# Designing a minibinder for a Pseudomonas acyl carrier protein

The target was an acyl carrier protein from Pseudomonas, a member of the family of small proteins that carry growing acyl chains between enzymes. The site lay along one of its helices and the neighboring loops, where exposed hydrophobic side chains sat between acidic ones.

Target sequence: MSRIAPFNPRSLSPDRDNSKTQHKETPDVPTTRETIIELISNAKVVADASSLRDNMKLIDQGIDSMDIFAIMLAIQDHYQIQIPDNDIEKLQTVNDLVNYIDAKQ

Starting design, an 88-residue helical minibinder: SVAKEIADRLLSLIRAIKRSGLKEEFEEKIMRLFKKYREYRTKLAPAEAAPPAAAEEAEEEAEEIAEELAEEIEEVEEELEREIRRRR

Computed backbone of the complex, before any changes:
Amino acid sequence: MSRIAPFNPRSLSPDRDNSKTQHKETPDVPTTRETIIELISNAKVVADASSLRDNMKLIDQGIDSMDIFAIMLAIQDHYQIQIPDNDIEKLQTVNDLVNYIDAKQ
Amino acid sequence: SVAKEIADRLLSLIRAIKRSGLKEEFEEKIMRLFKKYREYRTKLAPAEAAPPAAAEEAEEEAEEIAEELAEEIEEVEEELEREIRRRR
Repeated sequence: MSRIAPFNPRSLSPDRDNSKTQHKETPDVPTTRETIIELISNAKVVADASSLRDNMKLIDQGIDSMDIFAIMLAIQDHYQIQIPDNDIEKLQTVNDLVNYIDAKQ
Repeated sequence: SVAKEIADRLLSLIRAIKRSGLKEEFEEKIMRLFKKYREYRTKLAPAEAAPPAAAEEAEEEAEEIAEELAEEIEEVEEELEREIRRRR
């Protein structure tokens, strides 16, 4: 009398057979870019932060120097980090911000 | 935390200035406040290699900067209120 299938805990891989868990399931965690865009939007410095071009300088997209300082404050507060003045001067685009934050994780 | 409270107060001040149409009048004052806030944050997080005496000194300096910053923010807030009233 063989008790093969029920004892074999192949059913112990309830989510492993679901290699489709990497299938385009809706991500619940925002990416760094999405978080940065939300912070810029919440600072109310631009009408539509999602329309910002990632590799264009913020100053060239209608965001003035006061707005840039406000964005930097929001980022530092959200991530609980200190961005030195020398680094702030180099953070000119959304991509710069995203790469900087990713390096700090 | 004190740092978060100061940052939130600065953000609120910036937003009030922009809504009042006084951005150009207050830009230099805001830039100075932000520079002082960065100085405060630098003193809060001294280098890891710092000796204990240097870390204590930096913490004391950070507390002094935070007090000065709060006073300066209040002065700018009061000036903003006066300018808003003047524009009526």

Every structure and effect on binding described here was a computational judgment from a predicted complex, and nothing was measured. Each trial changed the binder and was compared with the parent sequence, the best design up to that point.

## The edges of the interface

Trial 1, R15N+F26M+R41F, was predicted to be neutral. On the binder's first helix, N15 lost the arginine's hydrogen bond to the target backbone and only grazed target A43. On the second, M26 made no lasting contact, while F41 lay against target Q76 as well as Q82. Gains and losses may have canceled, and the parent sequence stayed.

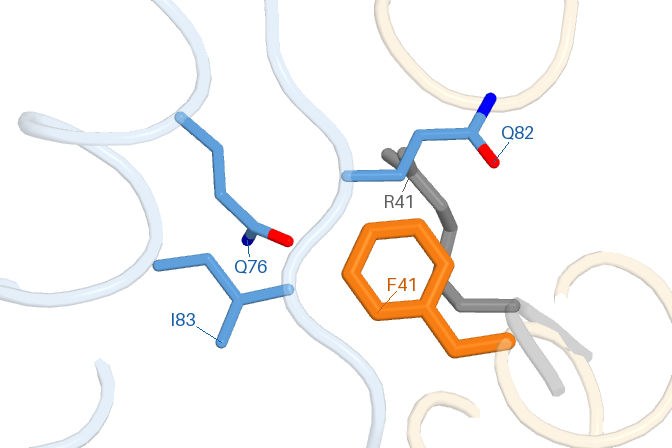
R41F near target Q76, Q82 and I83, with the old binder overlaid on the new pose, the old side chain in gray, the new one in orange and target residues in blue. Here and below, any dashes link polar atoms that lie close in one sampled model; the text goes by what most predictions agree on, which may be fewer bonds.

Trial 2 made the change K23E, which was predicted to diminish binding. In the second helix, K23 had rested against target D64 and M66 and formed a salt bridge with D64. The variant had no reliable pose to inspect, but a glutamate facing that aspartate would plausibly turn attraction into repulsion.

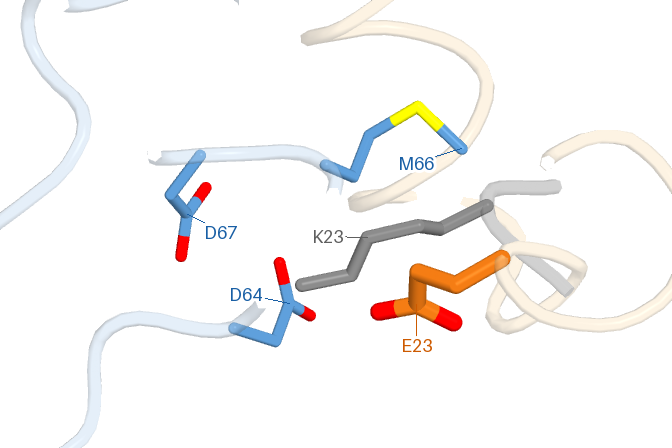
K23E with target D64, M66 and D67.

## The second helix and the surface around target F69

In trial 3, F34I was computed to be strongly favorable. The phenylalanine had touched target F69 and L73, whereas the isoleucine kept only F69. Binder L10 and L11 picked up F69, and A7 reached L73. Binder K4 lost a salt bridge to target D77, but binder D8 also escaped that like charge. The gain may have come from this resettling of the first helix, and the variant became the parent sequence.

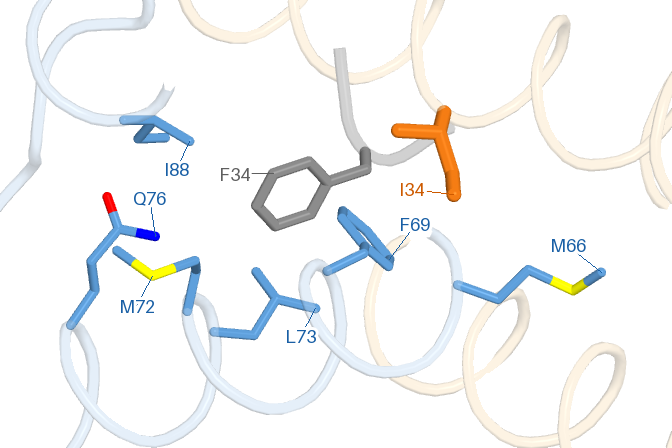
F34I with target M66, F69, M72, L73, Q76 and I88.

The predicted effect of M31S in trial 4 was negative. In this parent sequence, M31 leaned on target S65, and the much shorter serine found no consistent partner. The loss probably reflected a contact given up with nothing to replace it.

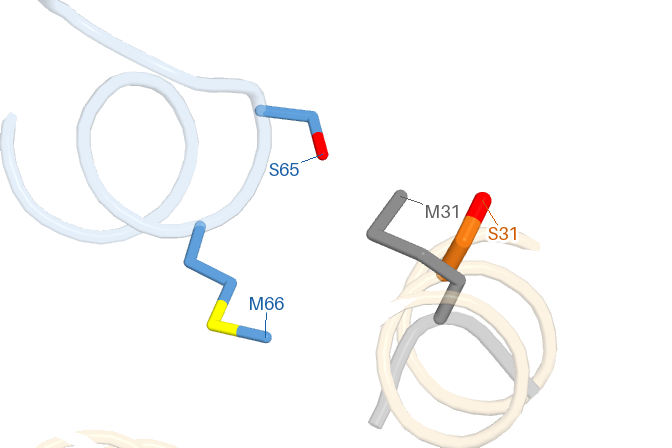
M31S with target S65 and M66.

Trial 5, K23S+I34Y+R38N, was predicted to boost binding. The pose shifted, and Y34 spread across target F69, M72, L73, Q76, I83 and I88, hydrogen bonding to Q76 and the I83 backbone. N38 traded a salt bridge with target D85 for hydrogen bonds to those same two partners, and S23 replaced the salt bridge to target D64 with a hydrogen bond.

Tyrosine, with its hydrophobic ring and polar tip, looked well suited to this mixed surface, though the trial could not separate the three changes. All were carried forward.

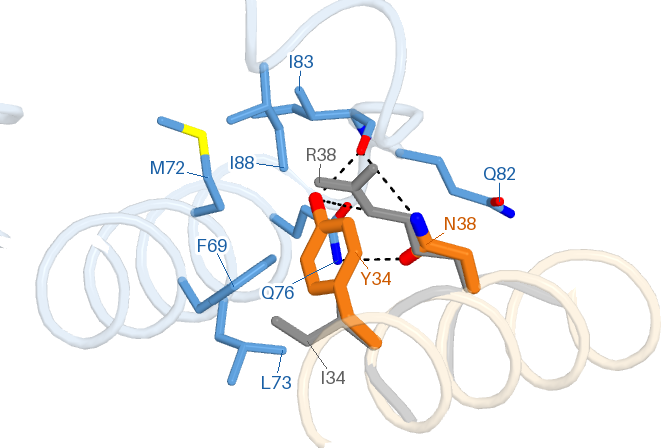
I34Y+R38N with target F69, M72, L73, Q76, Q82, I83 and I88, the old binder overlaid on the new pose.

## Along the target's central helix

K4N, in trial 6, was computed to be unfavorable. Near the start of the first helix, K4 had no stable contact in this parent sequence, and N4 only brushed target D77. Binder M31 lost touch with target D85, and Y34 with the side of target I83, but the local contacts offered no clear explanation.

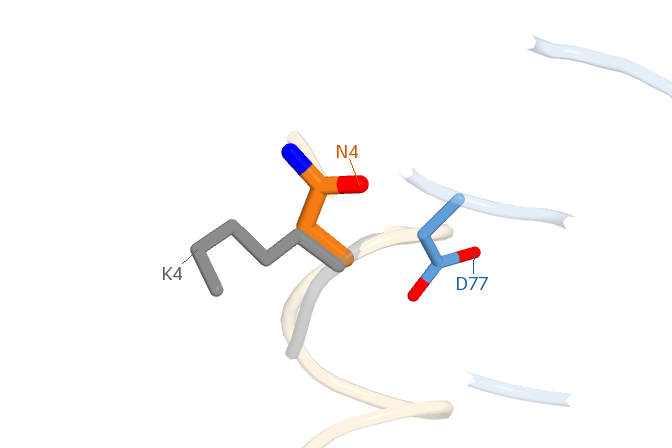
K4N with target D77.

Trial 7 introduced Y34L and was predicted to be strongly deleterious. Leucine kept target F69 and L73 but no longer reached M72, Q76, I83 or I88, and it could not make the tyrosine's hydrogen bonds. Binder S23 also lost its bond to target D64. As a single change, this showed that Y34 mattered in this pose, probably for both its reach and its hydroxyl.

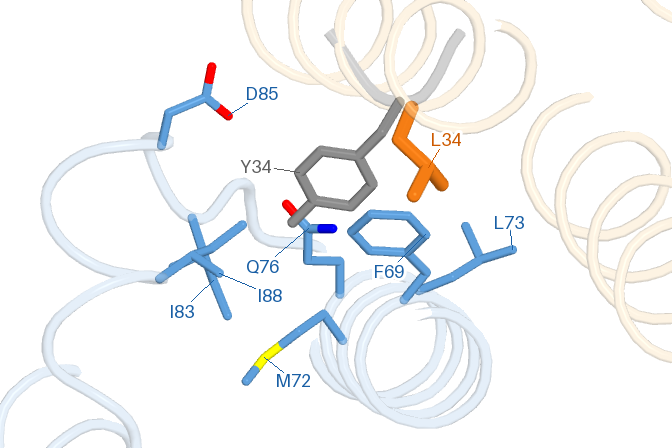
Y34L with target F69, M72, L73, Q76, I83, D85 and I88.

For trial 8, I14T+K18R+Y37H, the predicted effect was large and negative. In the first helix, T14 held on to target M66 but lost F69, and R18 kept the salt bridge to target D67 but left D64. H37, in the second helix, still touched target L73. A smaller, polar side chain in the hydrophobic center was one plausible cause, although any of the three changes could have contributed.

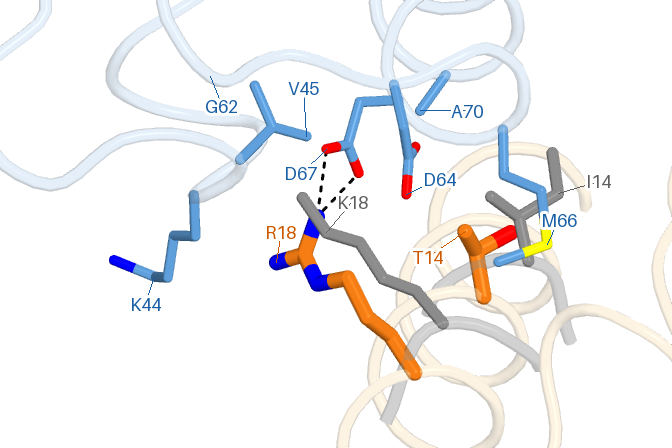
K18R and I14T with target K44, V45, G62, D64, M66, D67 and A70.

I14P, in trial 9, was predicted to diminish binding sharply. Proline also retained target M66 and lost F69, while binder R15, K18 and S23 each gave up a contact. Proline lacks the backbone NH that a helix needs for hydrogen bonding, so it may have distorted the first helix as well as covering less of the target.

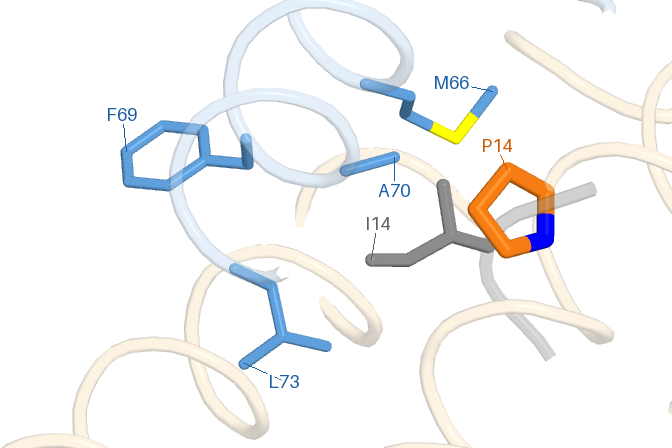
I14P with target M66, F69, A70 and L73.

## The acidic flanks

Trial 10, K35Y, was computed to be unfavorable. From the second helix, K35 had lain against target D85 and formed a salt bridge with it. The tyrosine made no lasting contact, suggesting that a bulky, uncharged ring was a poor substitute beside this aspartate.

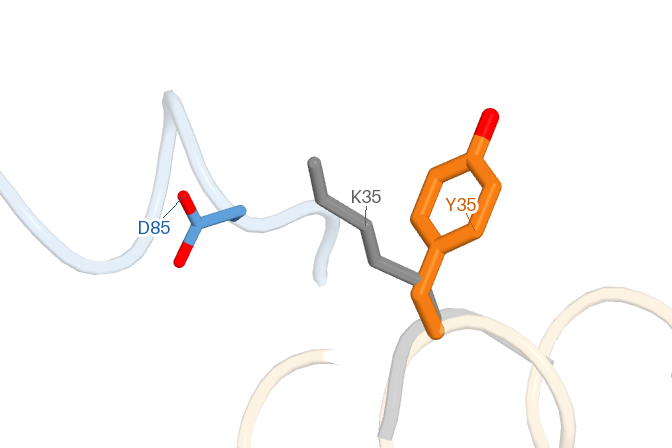
K35Y with target D85.

The combination in trial 11, I17F+I30Y+M31K, was predicted to be deleterious. F17 still met target M66, and Y30 still met M66 and F69, so the larger rings gained no new partners. K31 kept target F69 but lost D85, despite their opposite charges. Binder K18, S23 and E27 lost contacts with target D64 and S65, perhaps because the added bulk displaced that edge.

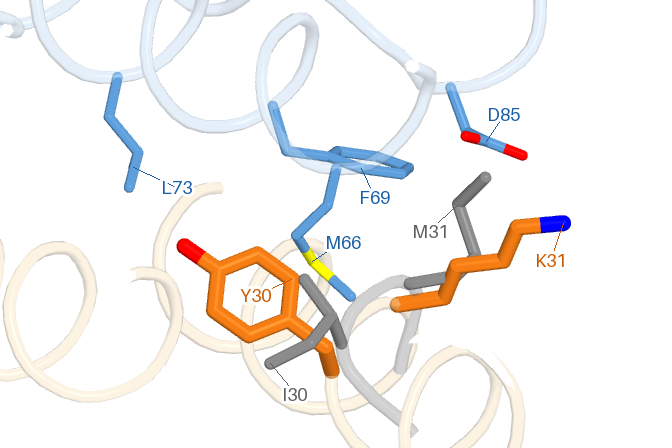
I30Y and M31K with target M66, F69, L73 and D85.

Trial 12, R15H+I17R+T42V, had a strongly negative predicted effect. H15 preserved the hydrogen bond to the backbone of target A43, while binder V42 lost the threonine's bond to target Q82. R17 stayed on target M66 and gained a salt bridge to D64, but binder K18 and S23 lost their contacts with that aspartate. The arginine may have displaced existing partners, though its effect was not isolated.

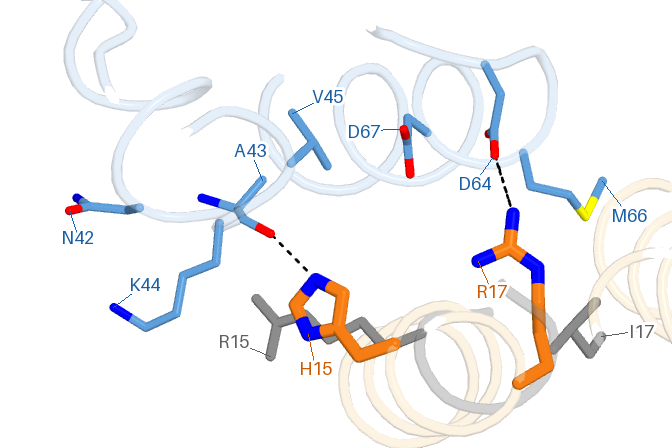
R15H and I17R with target N42, A43, K44, V45, D64, M66 and D67.

In trial 13, K18Y was computed to be highly unfavorable. K18 had reached from the first helix to target D64 and D67, forming a salt bridge with D67. No dependable pose emerged for the variant, so the cause remained an inference: tyrosine removed the positive charge and put a rigid ring beside two carboxylates.

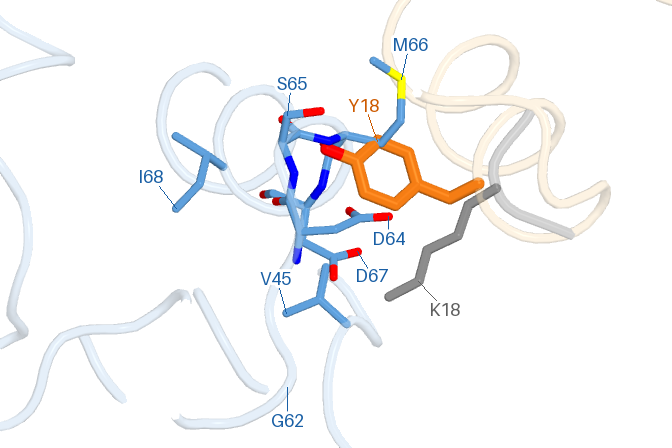
K18Y overlaid on the parent sequence's pose, with target V45, G62, D64, S65, M66, D67 and I68.

## The M66 patch and the rim

Trial 14, I14L, was predicted to be beneficial. Leucine kept target M66 and F69 and added A70, while binder R41 lost a peripheral hydrogen bond to target Q80. Leucine is the same size as isoleucine but branches farther from the backbone, which probably fitted this patch more closely. The variant became the parent sequence.

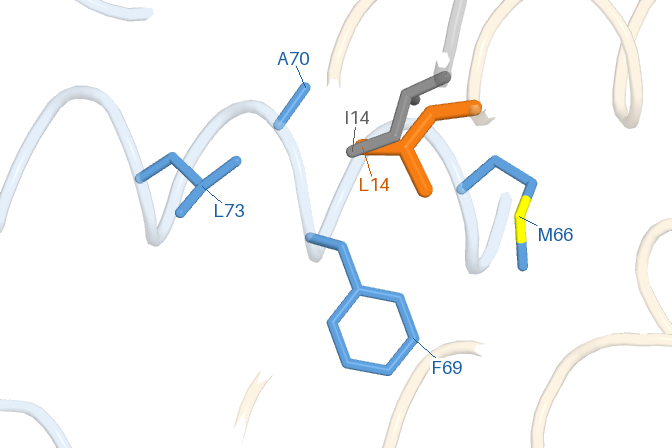
I14L with target M66, F69, A70 and L73.

E25L+M31S+K35S, in trial 15, was predicted to be neutral. Binder position 25 stayed clear of the target with either side chain. S31 exchanged the methionine's contacts with target F69 and D85 for a hydrogen bond to D85, which S35 only skimmed. K35 no longer formed a salt bridge in this parent sequence, so there may have been little to lose. The changes were not kept.

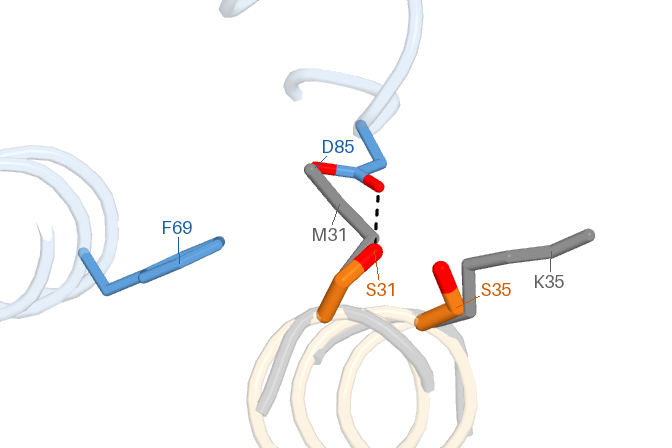
M31S and K35S with target F69 and D85.

Trial 16 tested M31S alone, and predicted binding was essentially unchanged. The serine again hydrogen bonded to target D85, which may have offset the lost contact with F69. In trial 4, before the pose shifted, the same change had found no such partner, so its effect appeared to depend on its surroundings. M31 stayed.

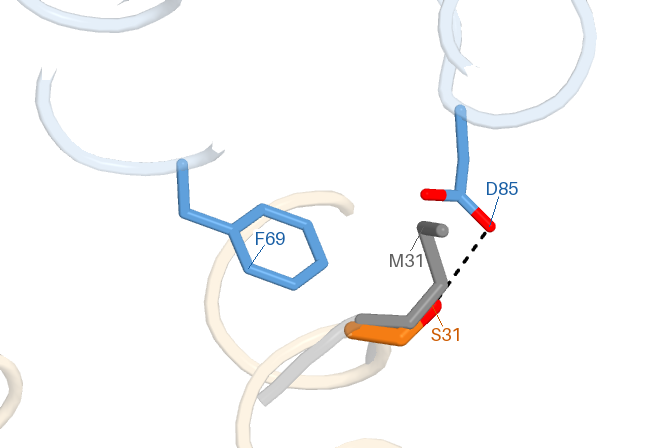
M31S with target F69 and D85.

In trial 17, L14S was predicted to be severely deleterious. Serine lost target F69 and barely reached M66 and A70, and binder K18 and S23 let go of target D64. Together with the threonine and proline variants, this suggested that position 14 needed a sizable hydrophobic side chain that could span M66 and F69.

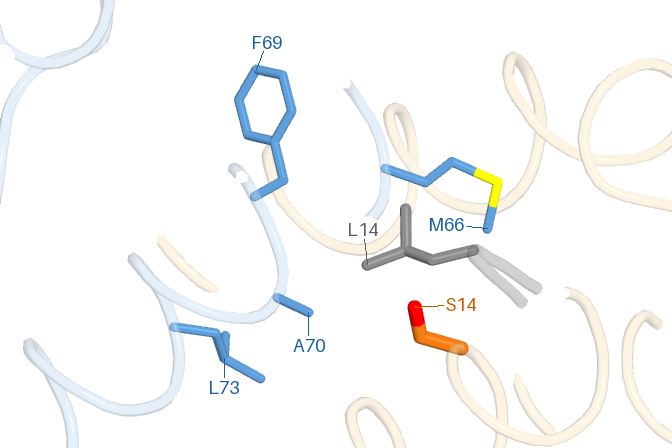
L14S with target M66, F69, A70 and L73.

Trial 18, A7R+K35S+T42G, was computed to make no appreciable difference. R7 reached from the first helix to target D77 without forming a salt bridge, S35 hydrogen bonded to target D85, and binder G42 only grazed target Q82, as the threonine had. These peripheral positions appeared tolerant, and the parent sequence was retained.

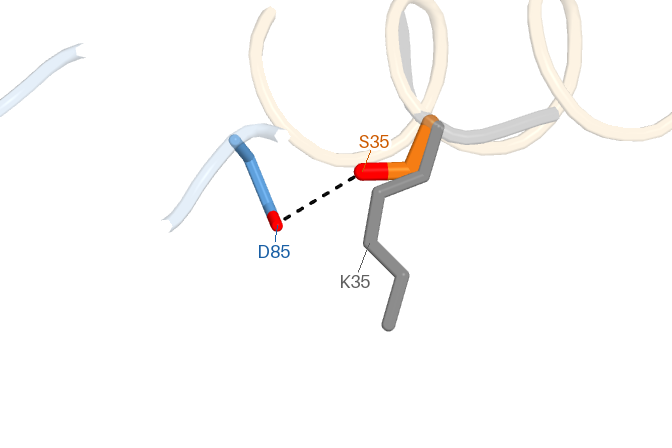
K35S with target D85.

The predicted effect of E27K in trial 19 was neutral, and it was not adopted. Both glutamate and lysine rested against target S65 from the second helix. With an uncharged partner, the contact probably relied more on the side chain's length than on its charge.

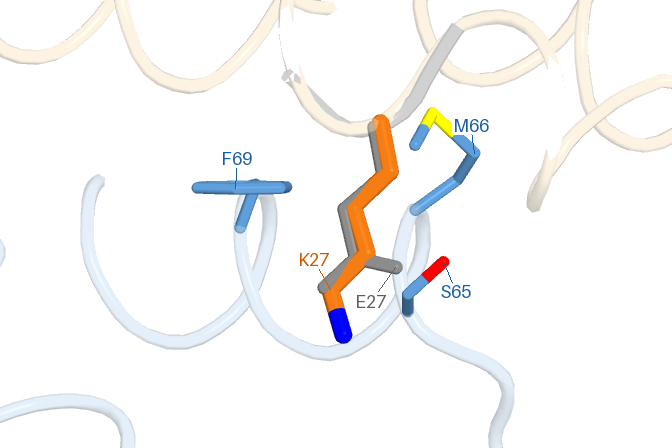
E27K with target S65, M66 and F69.

## The complete interface

The best design came from trial 14 and differed from the start by I14L+K23S+F34Y+R38N. It was computed to be far more favorable than the starting design, with a confidently predicted interface.

Final sequence: SVAKEIADRLLSLLRAIKRSGLSEEFEEKIMRLYKKYNEYRTKLAPAEAAPPAAAEEAEEEAEEIAEELAEEIEEVEEELEREIRRRR

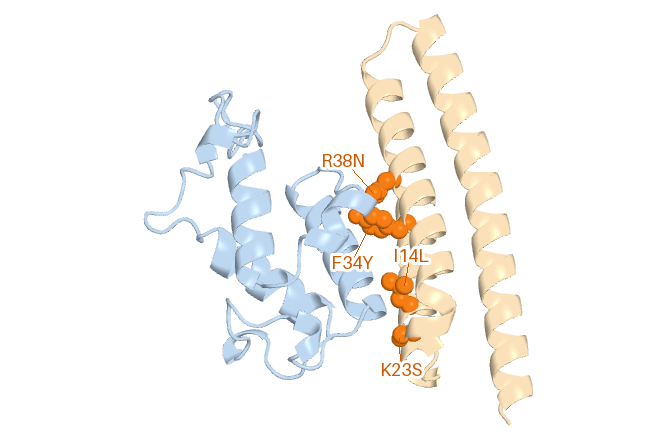
The whole final complex, with the target in pale blue, the binder in pale orange and the side chains that differ from the start as orange spheres.

The predictions favored hydrophobic cover over target M66, F69, A70 and L73, supplied by binder L10, L11, L14, I17, I30 and Y37. Leucine did best among the residues tried at position 14. At position 34 they favored tyrosine, which reached toward target M72 and I88 and, alongside N38, hydrogen bonded to Q76 and the I83 backbone.

On the acidic flank, the predictions favored lysine at binder position 18 for target D67, and a hydrogen bond donor such as serine at 23 for D64. Binder positions 27, 31 and 35 were more forgiving in the final pose. The changes to avoid, by these predictions, were serine or proline at 14, tyrosine at 18 or 35, glutamate at 23, asparagine at 4 and leucine in place of Y34. Combinations that put larger residues at 17 and 30, or a charge at 17, were also disfavored.